The starting design is a 72-residue helical minibinder set against a DUF3227 domain-containing protein from unclassified Candidatus Bathyarchaeota. All structures and changes in binding described here are computed predictions, not experimental observations.

Target sequence: MLKRDFEKILLEAVDEGLSSLGESSKEAIYFHLDKNFNVKKHEIPDKIETFTGAVENIFGLGANFLEIAIMIQLHAKVSQRAKWHVSRDLTFTEYVTVAKQSLLHENKPKKANGMMAQCGEIMAKT

Starting design: SEEEEEEKERLRKRFRIALKALKEVLKNKEPLSNISEEQLKLLKRRLKRELRRHADYFDPSDIEEFMEILDN

Predicted starting complex, target first:
Amino acid sequence: MLKRDFEKILLEAVDEGLSSLGESSKEAIYFHLDKNFNVKKHEIPDKIETFTGAVENIFGLGANFLEIAIMIQLHAKVSQRAKWHVSRDLTFTEYVTVAKQSLLHENKPKKANGMMAQCGEIMAKT
Amino acid sequence: SEEEEEEKERLRKRFRIALKALKEVLKNKEPLSNISEEQLKLLKRRLKRELRRHADYFDPSDIEEFMEILDN
């Protein structure tokens, strides 16, 4: 089960969706993420809600169009690797979560007991 | 106020930029061919709803062009 494989797919979808803006606009978005929201490009998969908030801050209500552009790229990439179905309109962050779960379930080892977390260490969530 | 007018104009430009990006993605049929017809219908319905909600940010001809892209 390779979390990093999903992260790579997600970053590709983000990059391809944003590339439709043009290279300079895409780079400006990554710069704003880093400078104003403390999210480096490679951190986007771990900070997807912050990424979404930044895009919404930059584009306002128009962010939905850009988020959908990214969702199209992600949906296409996930569909090449796993069968999945989205049954309702999902927010961008919900869409990413469902896509991740679909890919991880498809590649999960047969030994999928409830390994919940947490085991003794404070999560580095901040 | 003058600040509100400037912000509206910046937002209008950003709407057009975001819509342009989405038009480019929709014109590339290869990724769309990996998405089921049912899922594309849900996506297209969502997009039409968003366009209607924000119609004031677009020229009518841009909306008409985009609706035709969605109907193909």

The binder lies mainly on a largely nonpolar helical face of the target. From its first helix, Phe15, Ala18, Leu22 and Val25 cover the target's stretch from Leu61 to Ile72. From its third, Leu43 and Leu47 rest against the same face, while Gln39, Arg46 and Arg49 make polar contacts with a target loop running from His85 to Leu90.

## Round 1: positions 14 and 34

Changing arginine 14 to glutamine and asparagine 34 to lysine gives a better predicted binder. Gln14 keeps the arginine's hydrogen bond to the backbone of target Ile58 and its contact with Phe59. Lys34 still touches target Ala76, but trades a backbone hydrogen bond with Ser79 for packing and a hydrogen bond with Gln80. The longer reach of lysine may help, though the two effects cannot be separated. Both replacements are carried forward.

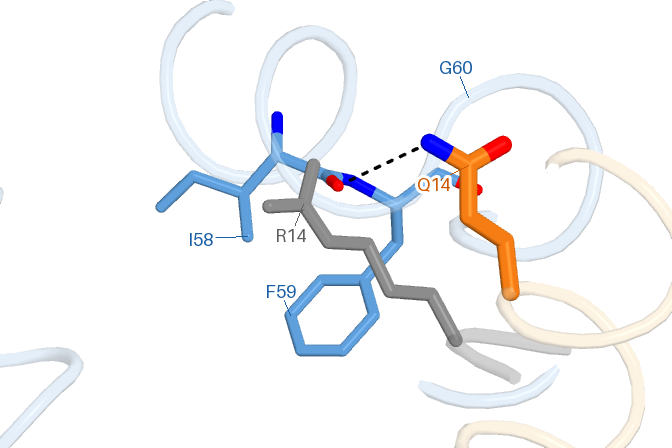
Arginine 14 to glutamine beside target Ile58, Phe59 and Gly60, with the old side chain gray, the new one orange and target residues blue. In every panel, a dashed line is a polar contact in that particular model; some don't hold up in repeat predictions, and the text doesn't count them.

## Round 2: positions 15, 39 and 46

With phenylalanine 15 to asparagine, glutamine 39 to proline and arginine 46 to valine, predicted affinity decreases sharply. No reliable bound arrangement emerges. Phe15 had covered target Leu61, Gly62 and Phe65, Gln39 had hydrogen-bonded to His85 and Val86, and Arg46 to the Leu90 backbone. Proline and valine cannot form those side-chain bonds, and proline may also disturb the helix. All three are discarded.

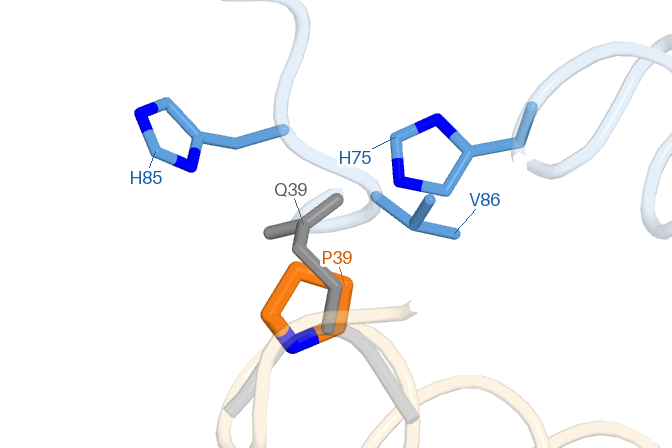
Glutamine 39 to proline, with target His75, His85 and Val86.

## Round 3: positions 24, 46 and 47

Glutamate 24 to lysine, arginine 46 to lysine and leucine 47 to alanine together make computed binding go up. Position 24 stays against target Ser20. Lys46 retains the Ile68 contact and the bond to the Leu90 backbone, and adds packing on Met71 and a salt bridge with Asp89. Ala47 only grazes target Ile68, where leucine had packed, but binder Leu26 and Ile35 now reach Ile72, and Leu43 reaches Met71. The smaller residue may let the helices settle closer. All three are kept.

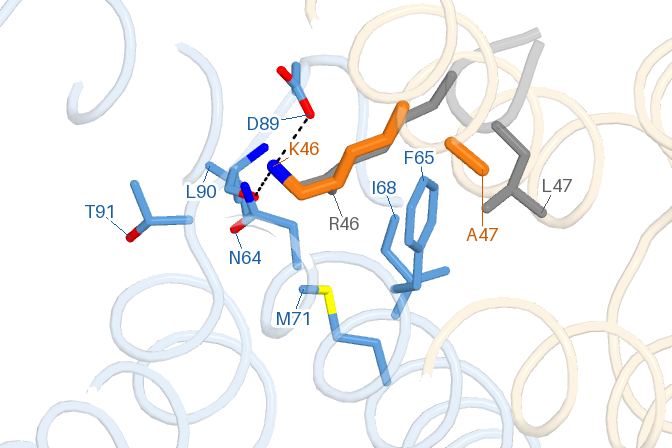
Arginine 46 to lysine and leucine 47 to alanine, near target Phe65, Ile68, Met71, Asp89 and Leu90.

## Round 4: positions 18 and 35

Replacing alanine 18 with glycine and isoleucine 35 with valine leaves predicted affinity essentially unchanged. Gly18 loses most of alanine's contact with target Gly62 and Phe65, and the shorter Val35 keeps His75 and Ala76 but no longer reaches Ile72. Binder Leu11 and Gln14 gain contacts around target Leu61, perhaps offsetting the losses. Neither replacement is adopted here.

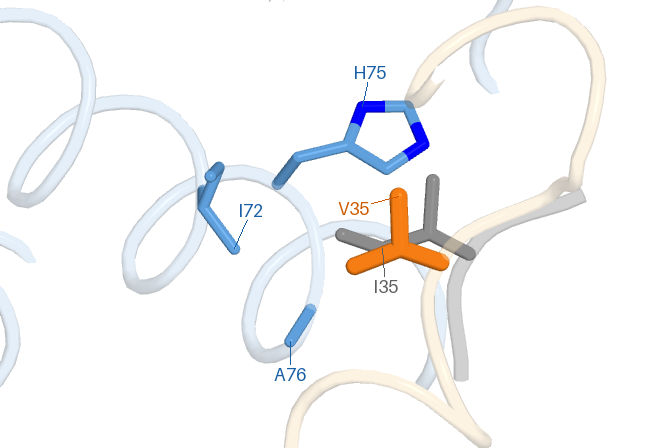
Isoleucine 35 to valine, with target Ile72, His75 and Ala76.

## Round 5: positions 19, 25 and 50

The variant with leucine 19 to tyrosine, valine 25 to leucine and glutamate 50 to methionine is inferior by the score. Tyr19 still meets target Phe65, and Leu25 still meets Ala69 and Ile72. Met50 lies against target Asn64 and Phe65 but lacks glutamate's hydrogen bond to Asn64. That loss may matter, as may the loss of binder Leu26's contact with Ile72. The best design so far stands.

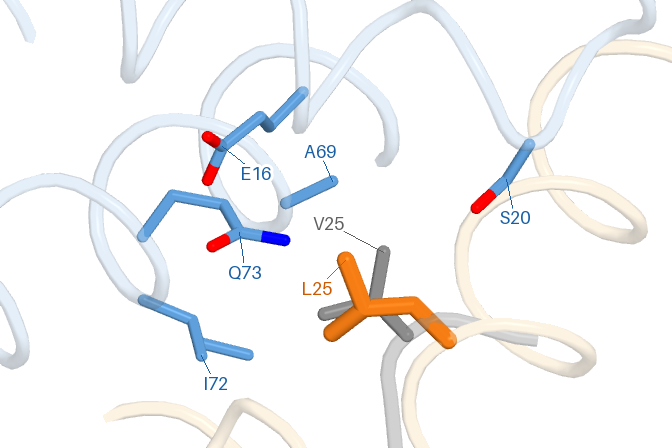
Valine 25 to leucine, near target Ser20, Ala69 and Ile72.

## Round 6: positions 21 and 25

Alanine 21 to methionine with valine 25 to isoleucine yields a much poorer predicted binder. Met21 extends to target Leu66 and Ala69, but the backbone hydrogen bond to Ser20 disappears. Ile25 keeps target Ile72 and exchanges Ala69 for Ser20. Binder Leu22, Leu26 and Pro31 lose their contacts with Ile68, Ile72 and Gln73, respectively, suggesting that the added bulk props the helix away from the target. The pair is dropped.

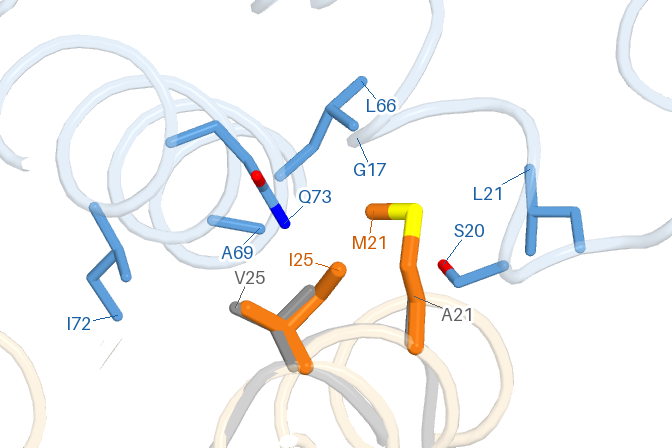
Alanine 21 to methionine and valine 25 to isoleucine, among target Ser20, Leu21, Leu66, Ala69 and Ile72.

## Round 7: positions 22 and 31

After leucine 22 to isoleucine and proline 31 to isoleucine, computed binding stays about level. Ile22 fills the same patch of target Phe65, Ile68 and Ala69, consistent with its similar size and nonpolar character. Ile31 only brushes target Gln73, which proline had rested against. Neither is retained.

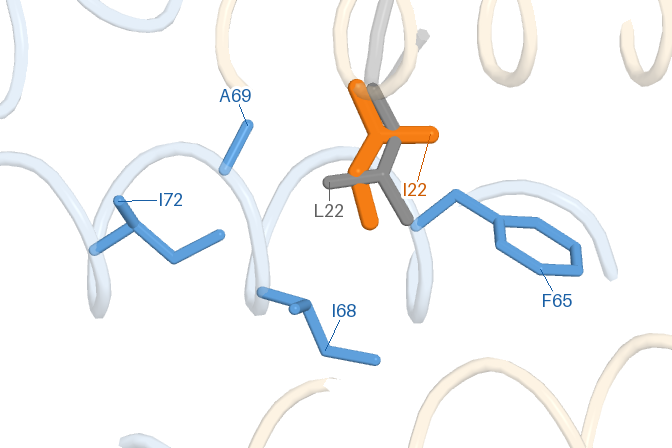
Leucine 22 to isoleucine, with target Phe65, Ile68, Ala69 and Ile72.

## Round 8: positions 18, 26 and 42

Combining alanine 18 to aspartate, leucine 26 to arginine and leucine 42 to isoleucine sends computed binding far down. The complex cannot be placed with confidence. Ala18 had faced target Gly62 and Phe65, and Leu26 had touched Ile72, so both new charges would meet nonpolar surface, a plausible cause. Leu42 had hardly engaged the target. The set is discarded.

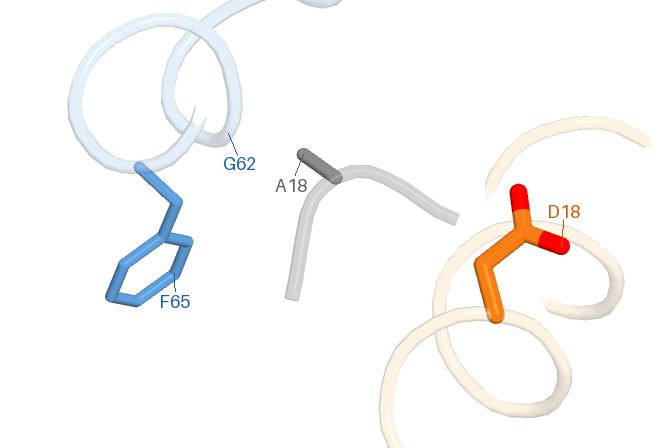
Alanine 18 to aspartate near target Gly62 and Phe65, with the variant superimposed on the earlier design's pose.

## Round 9: positions 26 and 66

Predicted affinity decreases greatly with leucine 26 to tyrosine and phenylalanine 66 to leucine. Tyr26 still contacts target Ile72, and binder Leu66 makes fuller contact with target Phe65, although binder Leu19 loses it. These modest changes do not explain so large a drop. Both are set aside.

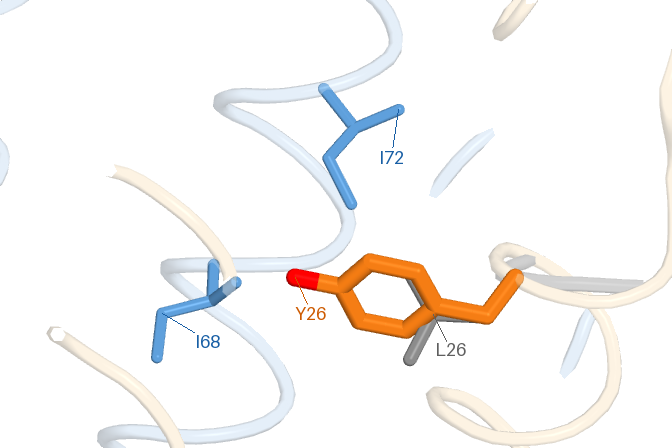
Leucine 26 to tyrosine, beside target Ile68 and Ile72.

## Round 10: positions 14 and 46

Glutamine 14 to glutamate, together with lysine 46 to arginine, makes a poorer predicted binder. Glu14 touches target Phe59 as before. Arg46 keeps Ile68 and the Leu90 backbone bond but gives up Met71 and the Asp89 salt bridge. This mirrors round 3 and suggests that lysine fits here better, though the new negative charge at 14 may contribute. Gln14 and Lys46 stay.

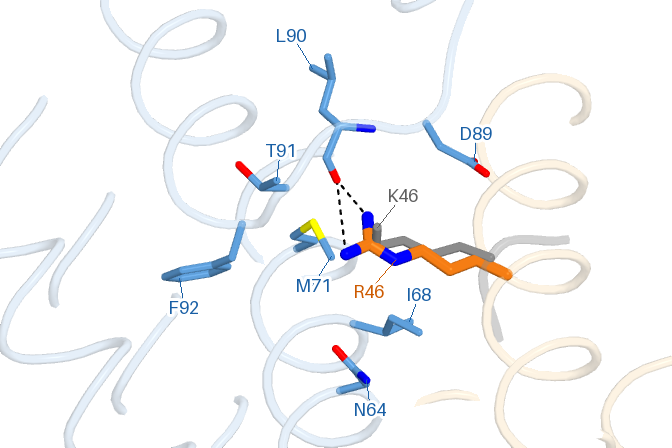
Lysine 46 to arginine, among target Ile68, Met71, Asp89 and Leu90.

## Round 11: positions 18 and 19

With alanine 18 to glycine and leucine 19 to glutamine, predicted affinity increases. Both positions now make only glancing contact with target Phe65, and binder Phe15 leaves Leu61 and Gly62. In exchange, binder Leu11 reaches target Leu61, and Ile17 reaches Leu21 and Phe59. Glycine may let the helix shift toward those residues, but it brought no net gain alongside Val35 in round 4, so it cannot be credited alone. Both replacements are carried forward.

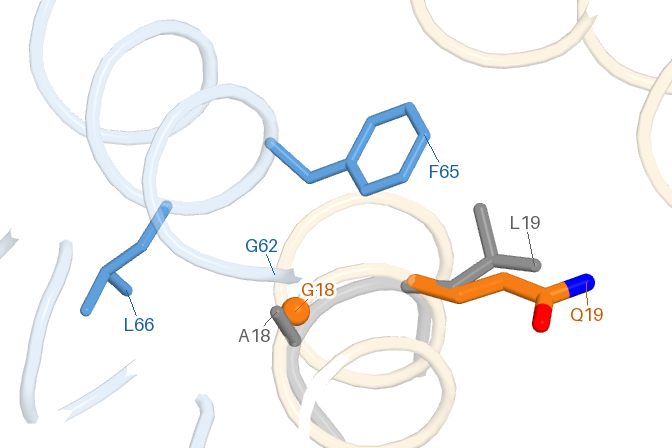
Alanine 18 to glycine and leucine 19 to glutamine, facing target Gly62, Phe65 and Leu66.

## Round 12: positions 15 and 50

A design with phenylalanine 15 to leucine and glutamate 50 to histidine is superior by the score. Leu15 sits against target Leu61, whereas phenylalanine had been touching Phe65. His50 keeps the packing with Asn64 and Phe65, and its hydrogen bond goes to the Leu61 backbone instead of Asn64. A polar ring seems well suited to this mix of aromatic surface and exposed backbone. Binder Leu26 also regains target Ile72. This becomes the best design so far.

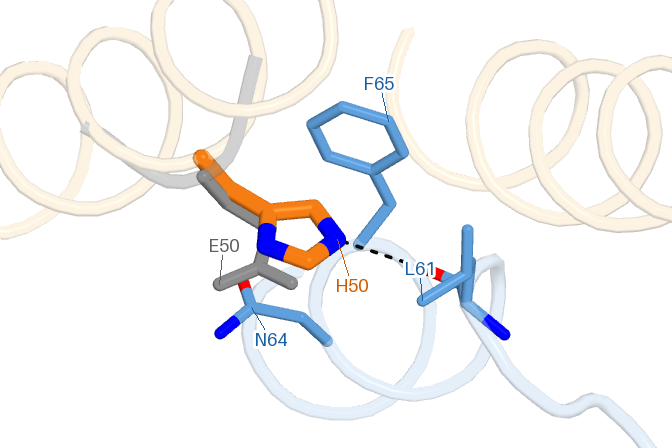
Glutamate 50 to histidine, with target Leu61, Asn64 and Phe65.

## Round 13: positions 14, 21 and 24

Glutamine 14 to lysine, alanine 21 to lysine and lysine 24 to phenylalanine produce a far poorer predicted binder. No dependable binding geometry is found. Gln14 had touched target Phe59 and Gly60 and bonded to the Leu61 backbone, while Ala21 and Lys24 had met Leu21 and Ser20, respectively. Crowding at 21 is a reasonable suspect, given round 6, but is not isolated. None is kept.

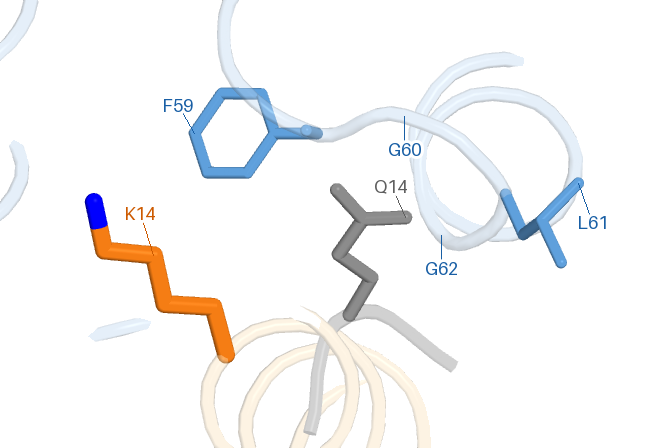
Glutamine 14 to lysine near target Phe59, Gly60 and Leu61, with the variant superimposed on the earlier design's pose.

## Round 14: positions 14 and 15

Computed binding goes down with glutamine 14 to glutamate and leucine 15 to alanine. Glu14 keeps target Phe59 but loses Gly60 and the hydrogen bond to the Leu61 backbone. Ala15 still touches Leu61, with less surface to offer, and binder Leu11 loses it. New contacts from binder Leu51, Tyr57 and Phe58 evidently do not compensate. As in round 10, glutamate at 14 accompanies a decline, and the pair is dropped.

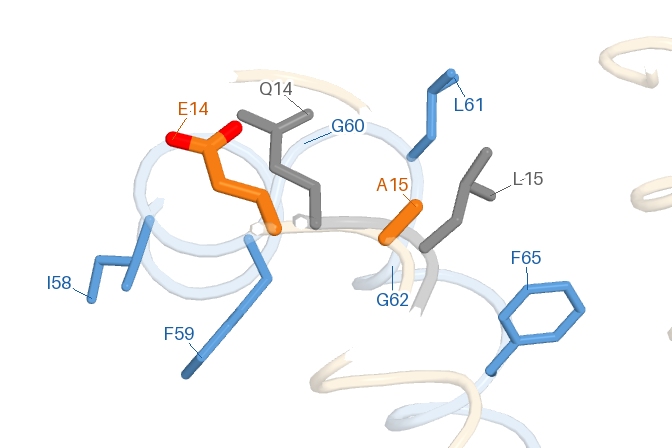
Glutamine 14 to glutamate and leucine 15 to alanine, near target Phe59, Gly60 and Leu61.

## Round 15: positions 18 and 51

For glycine 18 to lysine with leucine 51 to proline, predicted affinity decreases steeply. The bound position becomes uncertain. Gly18 had just skimmed target Gly62, Phe65 and Leu66, where a long charged side chain probably has no room. Leu51 had scarcely met Phe65, but proline could break the binder's third helix. Both are discarded.

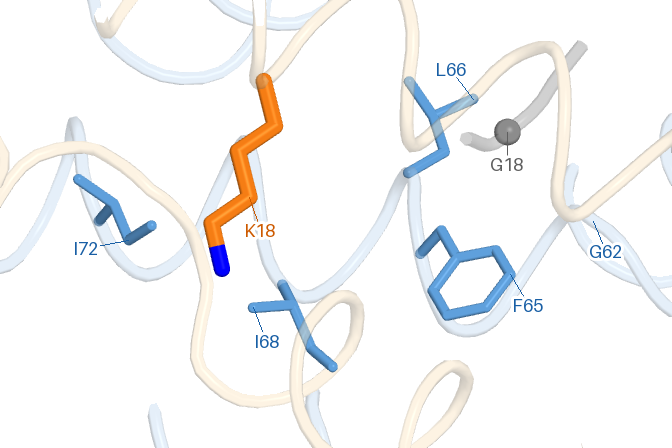
Glycine 18 to lysine near target Gly62, Phe65 and Leu66, with the variant superimposed on the earlier design's pose.

## Round 16: positions 22 and 51

Leucine 22 to tyrosine plus leucine 51 to histidine is far inferior by the score. The binder moves on the target. Leu22 had nestled against target Phe65, Ile68 and Ala69, whereas Tyr22 only grazes Phe65, and His51 finds no stable partner. Binder Leu26 and Leu40 both lose Ile72. Tyrosine is probably too large for a site that accepted isoleucine, though histidine may also unsettle the binder's own packing. Neither is adopted.

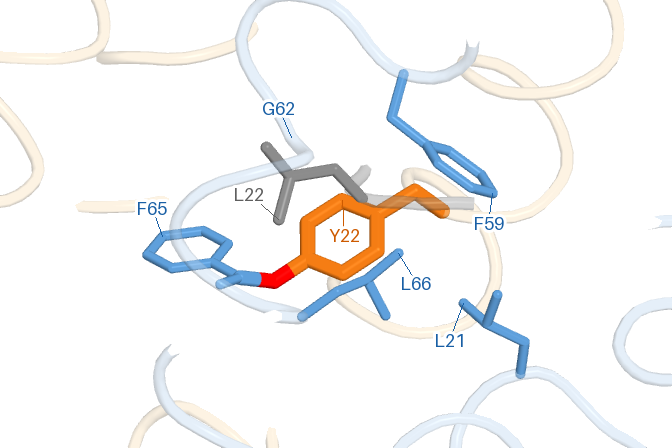
Leucine 22 to tyrosine near target Leu21, Phe65 and Leu66, with the old binder superimposed on the new pose.

## What the predictions favor

The overall best is the design from round 12, a far better predicted binder than the start, with a confidently modelled interface. Its new residues are Gln14, Leu15, Gly18, Gln19, Lys24, Lys34, Lys46, Ala47 and His50.

Final design: SEEEEEEKERLRKQLRIGQKALKKVLKNKEPLSKISEEQLKLLKRKAKRHLRRHADYFDPSDIEEFMEILDN

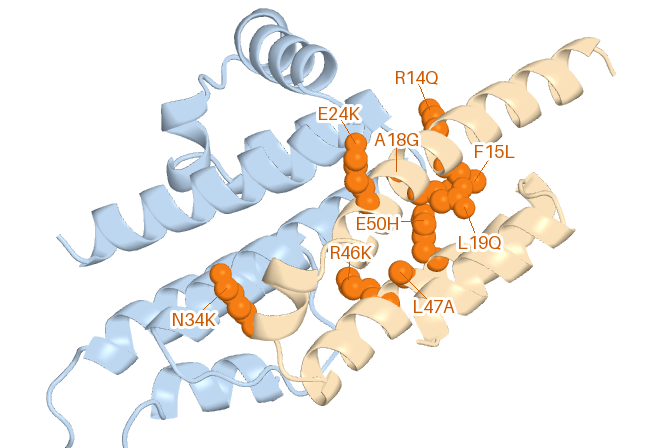
The final complex, with the target pale blue, the binder pale orange and side chains that differ from the start as orange spheres.

The predictions favor a closely fitted aliphatic center over the target's Phe65, Ile68, Ala69 and Ile72. Binder Leu22, Val25, Leu26, Ile35 and Leu43 supply it, with isoleucine tolerated at 22, and Leu11 and Leu15 cover target Leu61. Small residues suit the places where the chains seem to come closest: glycine or alanine at 18, and alanine at 21 and 47.

Around that center, the predictions favor polar side chains with specific partners. Binder Gln14 and His50 bond to the target's Leu61 backbone, Gln39 bonds to His85 and Val86, and Lys46 and Arg49 pair with Asp89, while Lys34 reaches Gln80.

The features to avoid are charge at binder positions 18, 21 and 26, extra bulk at 21 and 25, tyrosine at 22 or 26, glutamate at 14, and proline within the third helix. Each was tried only alongside other replacements, so these cautions are inferences from combined changes.